Redesigning a minibinder against a Vibrio DUF2726 protein

The target is a DUF2726 domain-containing protein from Vibrio: MFTLLIGLLAIGYVVYKLTEDTPKQDPWANKTNTTYRLEPKIEPIRRPQPPRSDNVPIPCTAEKKLSITRNKVDTFSNKVEHKRSEYLTSKNERNFYIALREALPDDYMIHCQTSLMALIQPVEWKNNSRTWAKRMDFVVTDSTTKVICVIELDDRSHQRADRKKRDQYVNEALDGHHKLIRFKASWTYDSENIYQKLKNEIDCPHPRFVSRG

The starting design is a 93-residue minibinder: GELSDEERFLLFAEATLDFLLRLYAREGEDEELEERFKQYYKAFMRRMFGEEDEEDEEEFDERLDEDFEEFMDEAWRVMLEYPDEFERYLRAQ

Structure prediction before any mutation:
């Protein structure tokens, strides 16, 4: 358990190092050499002396309101906290989406993170949980939402035995109902290569807007 | 030897950075590089958490193999999520 955590922390360090290295504007590099250190959130906090810290970096009003709320007691809430997702897809999936959009005719629509249950339903309701929990990376439809194909973007982990079993369920469930096309995840995507695979797999019409490069 | 735990971790984290940069330059596929790093990874983990009992040693080694596969899954996810950052870092070398 701790060995996995340490390994994941090392990968976190890699992300930190890669995202810390931002291009610097040469004129500002001379004057703003300290810009890249983590600045205090707001100006330096005065050490507590007089209880007058209204302008400390963490807003005093927020602290006071929190303190007052505790003293007042008793706010009962049934609200469940949630976090916002900015995108339906990972960054790599967005890169694929962009190239896929260029590879498809204008009247084809792309749907992200589509429930497998929206595509097929087990004949016996007792099997619903196996289908209900699965989401497909992409589904391509015409402009009326008629399903043309289902697309999965496979990464390295799809070669492991436990992932192969999950993939097998999805493959078998869609077999005979909808065409499933799998692409290998890559650092870059070429819309012409995507189009050629779609043409071969489902005889996809030529996209009218393929760039002549 | 006489390194603190923090210094040992930083060396491992820097080795991880170098490994991922080299693997990224090979488009994520280099079995020899991956195997070499796996052995380094396992040696590091044994030094930090190793058991001296023979029965625990075999079970620990199997756990390290499983943990390394999960490590590689996360490494792949990161390389695919941050391609611009990897490319920029490689150009700055």
């Amino acid at each position: 358990m701790f060995t996995l955590l340490i390994g994941l922390l090392a990968i976190g360090y890699v992300v930190y190092k890669l995202t810390e290295d931002t291009p610097k504007q040469d004129p500002w590099a001379n004057k703003t050499n300290t810009t890249y250190r983590l600045e205090p959130k707001i100006e330096p906090i005065r050490r507590p002396q007089p209880p007058r810290s209204d302008n400390v970096p963490i807003p005093c009003t927020a602290e006071k309101k929190l303190s007052i709320t505790r003293n007042k007691v008793d706010t009962f809430s049934n609200k469940v906290e949630h976090k916002r997702s900015e995108y339906l897809t990972s960054k790599n999936e967005r890169n694929f989406y962009i190239a896929l959009r260029e590879a498809l005719p204008d009247d084809y629509m792309i749907h992200c993170q589509t429930s497998l249950m929206a595509l097929i339903q087990p004949v016996e309701w007792k099997n619903n949980s196996r289908t209900w929990a699965k989401r497909m990376d992409f589904v391509v439809t015409d402009s009326t939402t008629k399903v043309i194909c289902v697309i999965e973007l496979d990464d390295r982990s799809h070669q492991r035995a436990d992932r192969k079993k999950r993939d097998q369920y999805v493959n078998e469930a869609l077999d005979g109902h909808h065409k499933l096309i799998r692409f290998k995840a890559s650092w870059t995507y070429d819309s012409e290569n995507i189009y050629q695979k779609l043409k071969n797999e489902i005889d996809c019409p030529h996209p009218r807007f393929v760039s002549r490069g | 030897g006489e390194l603190s735990d923090e210094e040992r971790f930083l060396l491992f984290a820097e080795a991880t950075l170098d490994f991922l940069l080299r693997l990224y330059a090979r488009e994520g596929e280099d079995e020899e590089l991956e195997e070499r790093f796996k052995q380094y990874y396992k040696a590091f983990m044994r030094r930090m958490f190793g058991e001296e009992d023979e029965e625990d040693e075999e079970e620990f080694d199997e756990r390290l193999d499983e943990d390394f596969e999960e490590f590689m899954d996360e490494a792949w996810r990161v390389m695919l999520e941050y391609p611009d950052e990897f490319e920029r870092y490689l150009r700055a070398q």

All structures and binding effects here come from computation rather than measurement.

True or false: glutamine in place of the binder's Glu74 strengthens binding. False; predicted binding is essentially unchanged. Glu74, in the third helix, rests against the target's Leu8 and Ile11, and glutamine keeps only Leu8. Both partners are nonpolar, which may be why the charge is dispensable. The starting design remains the template, the best design so far, on which each new variant is built.

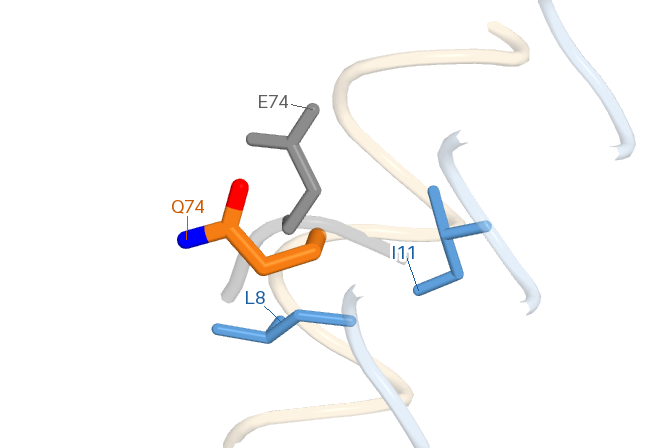
Glutamine (orange) in place of Glu74 (gray), with the target's Leu8 and Ile11 (blue). These views use one predicted model apiece and draw its polar contacts as dashes; the text follows the consensus of the predictions, so the two can differ.

Is it harmful or helpful to give the binder leucine in place of Phe12, proline in place of Ala75 and aspartate in place of Glu81? Very harmful, the prediction says. No reliable binding arrangement emerges. In the template, Phe12 covers the target's Ile6 and Ala10, Ala75 grazes its Ile11, and Glu81 hydrogen-bonds to its Lys91 backbone. Proline may disrupt the third helix, though either shortened side chain could also be responsible.

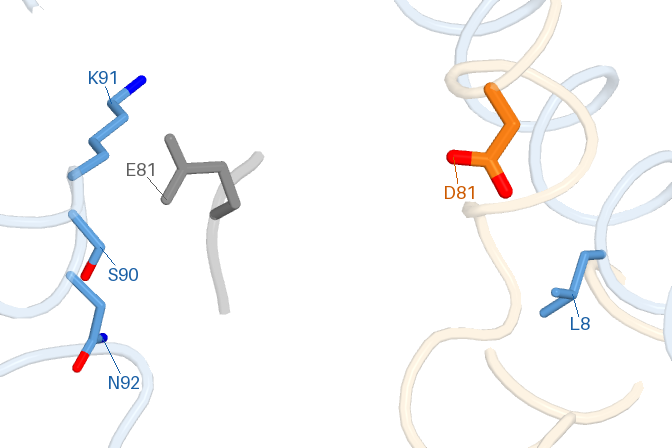
Aspartate in place of Glu81, overlaid on the template's pose, with the target's Leu8, Ser90, Lys91 and Asn92.

With isoleucine in place of Ala13 and phenylalanine in place of both Glu69 and Tyr89, is the binder's grip tightened or loosened? Greatly loosened, by the look of the model, which cannot settle on a complex. The binder's Ala13 normally nestles against the target's Ala10 and Tyr13, where a branched side chain might not fit. The other mutations alter a glancing contact with the target's Arg156 and packing against its Leu18, so the cause is uncertain.

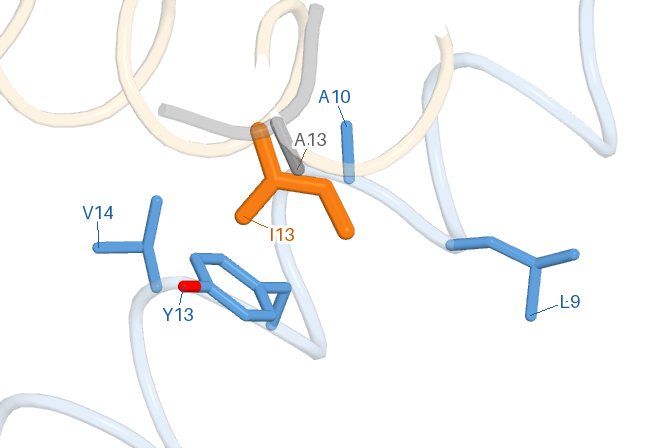
Isoleucine in place of Ala13, overlaid on the template's pose, with the target's Leu9, Ala10, Tyr13 and Val14.

Relative to the template, is a variant with lysine in place of Ala13, isoleucine in place of Tyr41 and tyrosine in place of Phe49 a tighter or a looser binder? Far looser, as predicted, and its placement is unresolved. The binder's Tyr41 only brushes the target's Thr3, but Phe49 lies against the target's Phe2, Thr3 and Ile6. A hydroxyl there, or a long, charged lysine at position 13, could spoil a largely nonpolar fit.

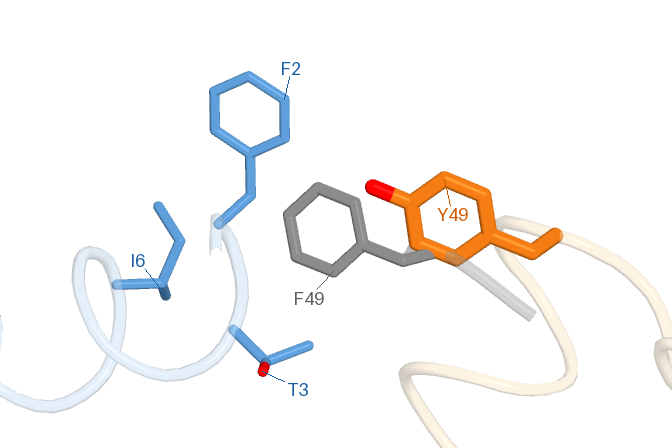
Tyrosine in place of Phe49, overlaid on the template's pose, with the target's Phe2, Thr3 and Ile6.

Could serine in place of Ala13, glutamine in place of Glu81 and glutamate in place of Tyr82 give the binder a tighter hold? No, a much looser hold is predicted, without a dependable pose. The binder's loop residue Tyr82 had covered the target's Val15 and Thr19, an unpromising spot for a charge. Serine is small, so bulk alone cannot explain all the losses involving Ala13, which has never been changed by itself.

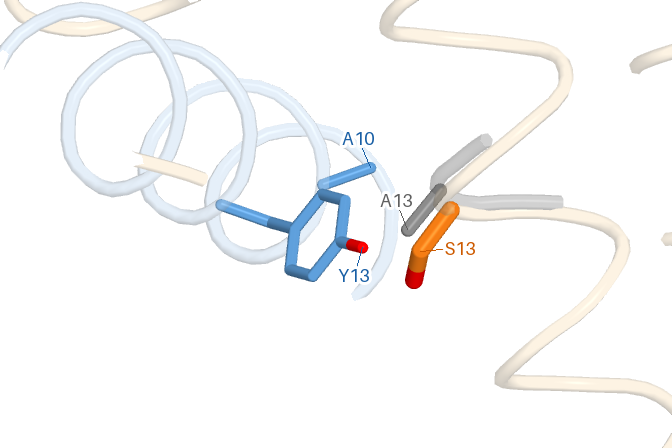
Serine in place of Ala13, overlaid on the template's pose, with the target's Ala10 and Tyr13.

Is the binder worse with glutamate in place of Leu10, glycine in place of Glu27 and tryptophan in place of Phe71? No, it is predicted to bind better. Trp71, in the third helix, keeps phenylalanine's packing against the target's Gly7 and Ile11 and adds a hydrogen bond to the Gly7 backbone. Glycine leaves room for a large ring, and tryptophan's ring carries an NH donor. That is a plausible source of the gain, although the other two mutations, both at the fringe of the interface, cannot be excluded. All three enter the template.

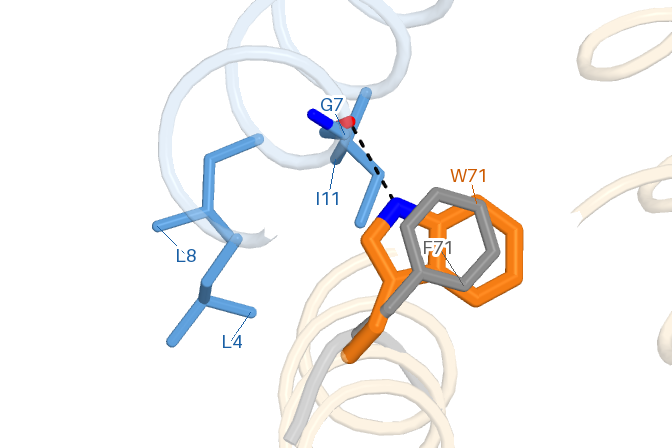
Tryptophan in place of Phe71, with the target's Leu4, Gly7, Leu8 and Ile11.

True or false: tryptophan in place of both Leu21 and Glu29, with phenylalanine in place of Tyr89, strengthens the binder's attachment. False; predicted binding is far weaker, and no convincing complex forms. The binder's Glu29 can no longer make its salt bridge to the target's Lys184, while positions 21 and 89 both change beside the target's Leu18. Phe89 has now featured in two heavy losses, though never alone.

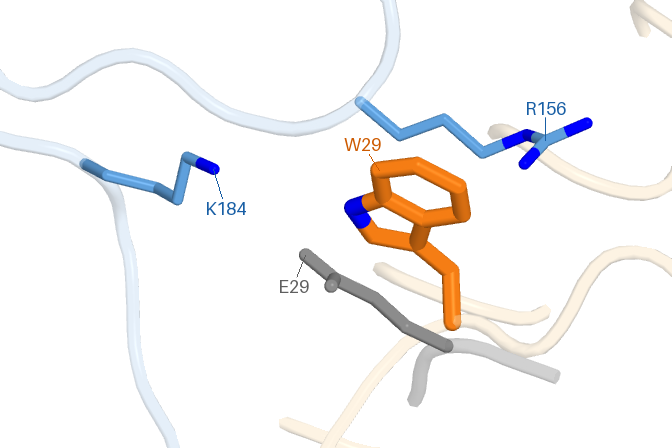
Tryptophan in place of Glu29, overlaid on the template's pose, with the target's Arg156 and Lys184.

Are isoleucine in place of the binder's Tyr24, glutamate in place of Met72 and tyrosine in place of Asp84 harmful or helpful together? Severely harmful in the model. Ile24 still meets the target's Trp187 but loses a backbone hydrogen bond to it. Glu72 gains a salt bridge to the target's Arg156 as the binder's Glu69 loses one. Tyr84 gives up the salt bridge to the target's Lys91, and the binder's Glu81 loses its hydrogen bond there too, suggesting that this polar patch matters.

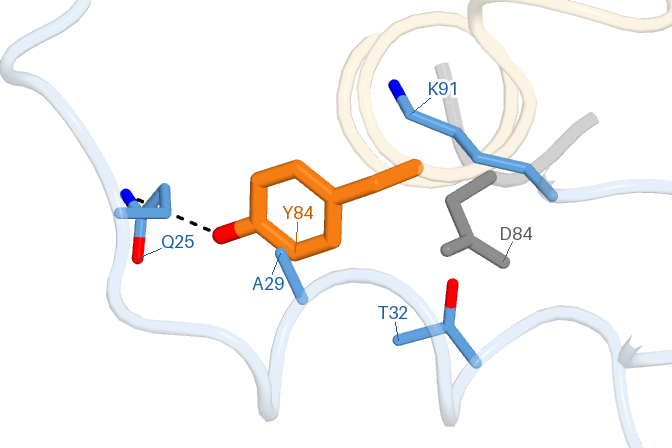
Tyrosine in place of Asp84, with the target's Gln25, Ala29, Thr32 and Lys91.

With glutamate in place of the binder's Tyr24 and nothing else, is binding tightened or loosened? Sharply loosened, according to a prediction that yields no trustworthy pose. Tyr24, in the first helix, packs against the target's Trp187 and makes a backbone hydrogen bond with it. This loss belongs to a single mutation, and the likely reason is that a carboxylate is a poor partner for a broad aromatic surface.

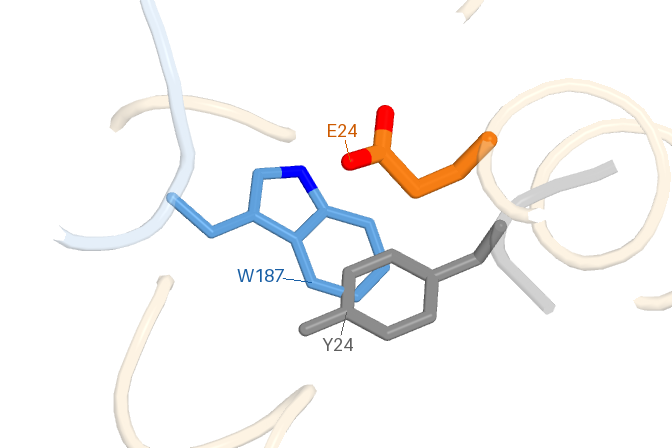
Glutamate in place of Tyr24, with the target's Trp187.

Compared with the template, is a variant with threonine in place of Glu14, tyrosine in place of Leu23 and tryptophan in place of Tyr40 a tighter or a looser binder? Tighter, as computed. The contacts do not explain why: none of the new side chains consistently reaches the target, and the hydrogen bond from the binder's Glu14 to the target's Tyr13 disappears. The effect may work through the binder's own fold. All three mutations are carried forward.

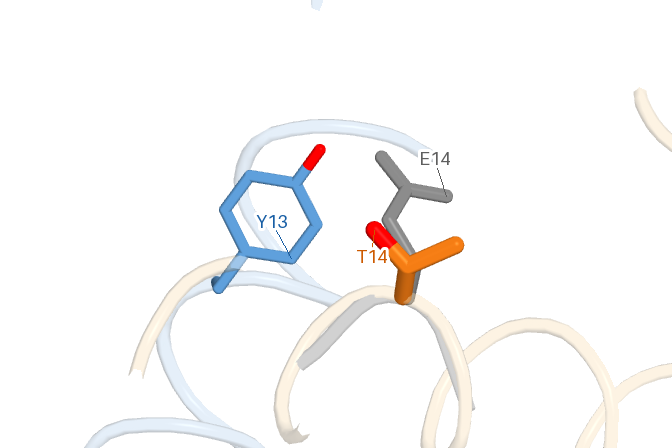
Threonine in place of Glu14, with the target's Tyr13.

Could tryptophan in place of Leu20 give the binder a tighter hold? Yes, a tighter hold is predicted. Leu20, in the first helix, touched the target's Val14, whereas the larger ring reaches the target's Trp187. The binder's Arg77 also gains a salt bridge to the target's Asp155, while its Tyr24 loses the hydrogen bond to Trp187. Packing one aromatic against another seems to repay that loss, and Trp20 joins the template.

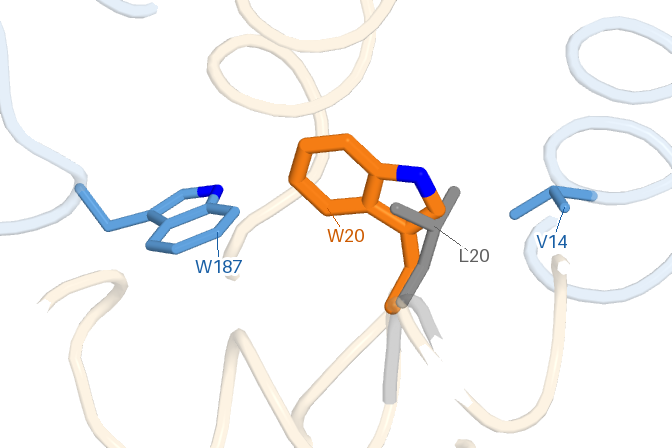
Tryptophan in place of Leu20, with the target's Val14 and Trp187.

Is the binder worse with serine in place of Asp67, methionine in place of Glu74 and leucine in place of Glu85? Yes, it is expected to bind far worse, and the model cannot place it with any certainty. The binder's Asp67 had hydrogen-bonded to the target's Thr3 and leaned on its Leu4, and serine may be too short for that job. Glu74 was only marginally involved, but Glu85 lay against the target's Leu18, so Asp67 is not the sole suspect.

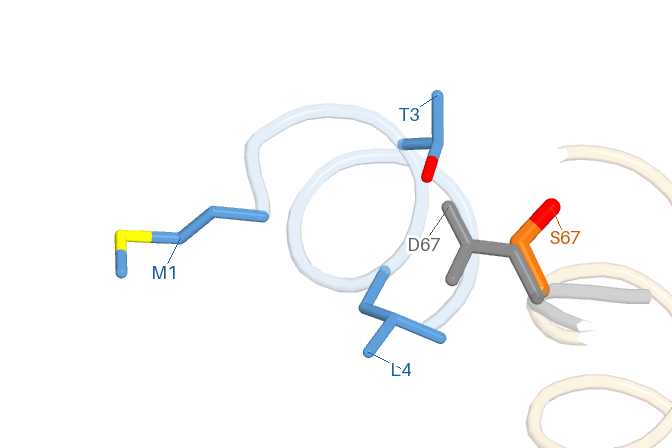
Serine in place of Asp67, overlaid on the template's pose, with the target's Met1, Thr3 and Leu4.

True or false: asparagine in place of the binder's Leu80 strengthens binding. False; modelled binding gets much weaker. Leu80, late in the third helix, sits among the target's Asn92, Ala185, Ser186 and Trp187. Asparagine adds a hydrogen bond to Asn92 but lets go of Ala185 and Ser186, and the binder's Met79 loses its backbone hydrogen bond to Trp187. Filling this site with a nonpolar side chain appears to be worth more than the new bond.

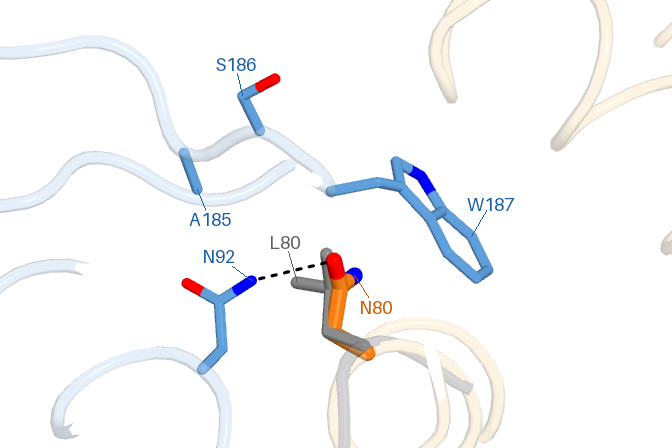
Asparagine in place of Leu80, with the target's Asn92, Ala185, Ser186 and Trp187.

Is threonine in place of the binder's Tyr41 harmful or helpful? Neither; the prediction is roughly neutral. This second-helix tyrosine only skimmed the target's Thr3, and threonine makes no lasting contact, so there was probably little to lose. The template stays as it is.

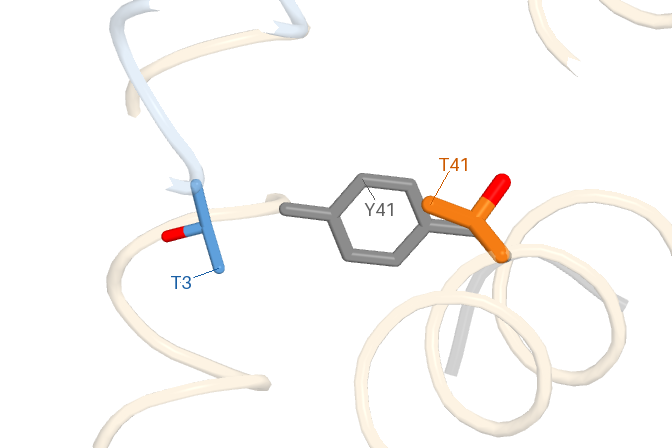
Threonine in place of Tyr41, with the target's Thr3.

With leucine in place of Tyr24, arginine in place of Glu74 and tyrosine in place of Phe86, is the binder's grip tightened or loosened? Seemingly neither, in the model. Leu24 still packs against the target's Trp187, Arg74 meets its Leu8, and Tyr86 keeps Trp187 but drops Leu18. The binder's Trp20 switches from Trp187 to the target's Ile11. In this company, position 24 seems to manage with a nonpolar side chain that is not aromatic. The mutations are not kept.

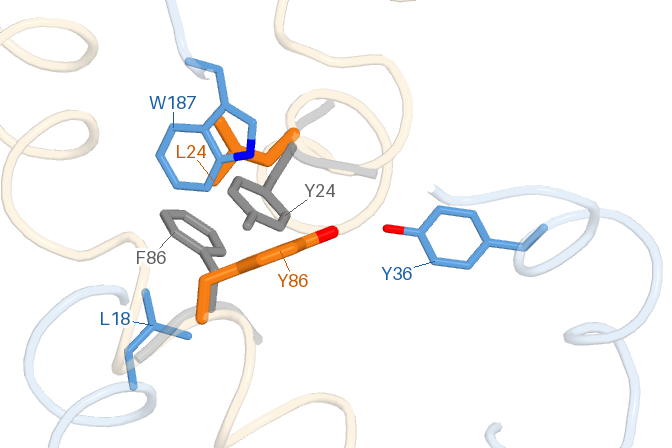
Tyrosine in place of Phe86 and leucine in place of Tyr24, with the template overlaid on the new pose and the target's Leu18, Tyr36 and Trp187.

Relative to the template, is a variant with leucine in place of Gly28, serine in place of Arg77 and tyrosine in place of Asp84 a tighter or a looser binder? Much looser, by prediction. None of the new residues holds on to the target. Gone are Arg77's salt bridge to the target's Asp155 and hydrogen bond to its Ser157, along with Asp84's salt bridge to its Lys91. The binder's Glu81 also loses hydrogen bonds, echoing the earlier Tyr84 variant, though the individual costs cannot be separated.

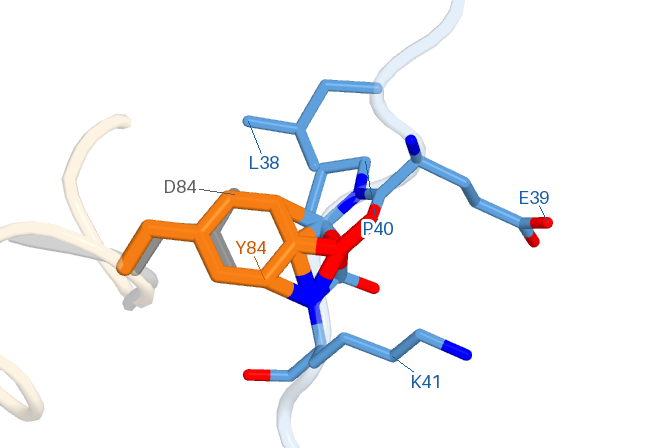
Tyrosine in place of Asp84, with the template overlaid on the new pose and the target's Leu38, Glu39, Pro40 and Lys41.

Could phenylalanine in place of Tyr24, asparagine in place of Met45 and leucine in place of Tyr82 give the binder a tighter hold? No, the computed hold is far looser. The binder shifts on the target. Phe24 stays against the target's Trp187, but Asn45 loses most of methionine's packing on its Thr3 and Ile6. Leu82 trades the target's Val15 and Thr19 for a backbone hydrogen bond with its Lys91. Weakened packing at both ends of the target's first helix may account for the shift.

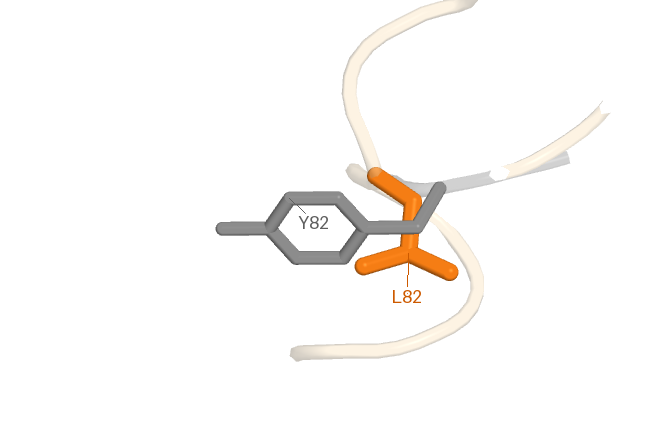
Leucine in place of Tyr82, with the template overlaid on the new pose and no target residue near enough to draw.

The best design is the template carrying Glu10, Thr14, Trp20, Tyr23, Gly27, Trp40 and Trp71, which is predicted to bind far better than the starting design: GELSDEERFELFATATLDFWLRYYARGGEDEELEERFKQWYKAFMRRMFGEEDEEDEEEFDERLDEDFEEWMDEAWRVMLEYPDEFERYLRAQ

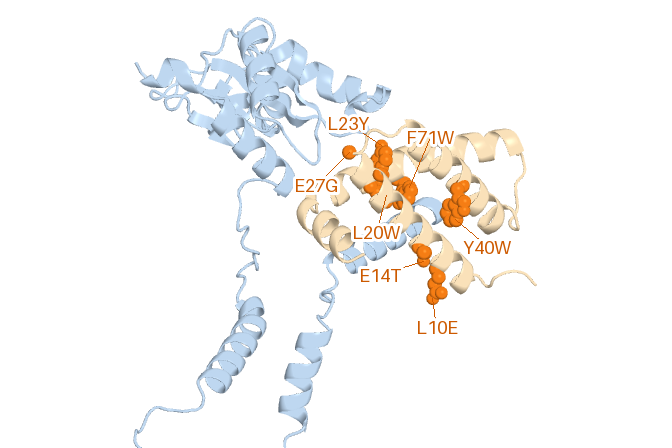
The final complex, with the target pale blue, the binder pale orange and the side chains that differ from the start as orange spheres.

The predictions favor a binder that covers the target's first helix, from Phe2 to Thr19, with mostly nonpolar side chains. In this design they include Phe9, Phe12, Ala13, Leu17, Met45, Phe49, Tyr82 and Tyr89, with Trp71 offering both a ring and a hydrogen bond at the target's Gly7. The target's Trp187 is the other focus, surrounded by the binder's Trp20, Tyr24, Trp76, Leu80 and Phe86. Single mutations give the clearest guidance there, favoring tryptophan at position 20 and keeping positions 24 and 80 hydrophobic.

The predictions also favor retaining the polar partners, though that evidence comes from combined mutations: the binder's Asp67 for the target's Thr3, Arg77 for its Asp155, and Glu81 and Asp84 around its Lys91. Acidic binder residues, including Asp73, meet the target's Arg156 and Arg160. Binder positions 41 and 74 look more forgiving. The things to avoid are a negative charge at position 24, trading the packing of Leu80 for a hydrogen bond and, more tentatively, replacing Ala13, Tyr82 or Asp84.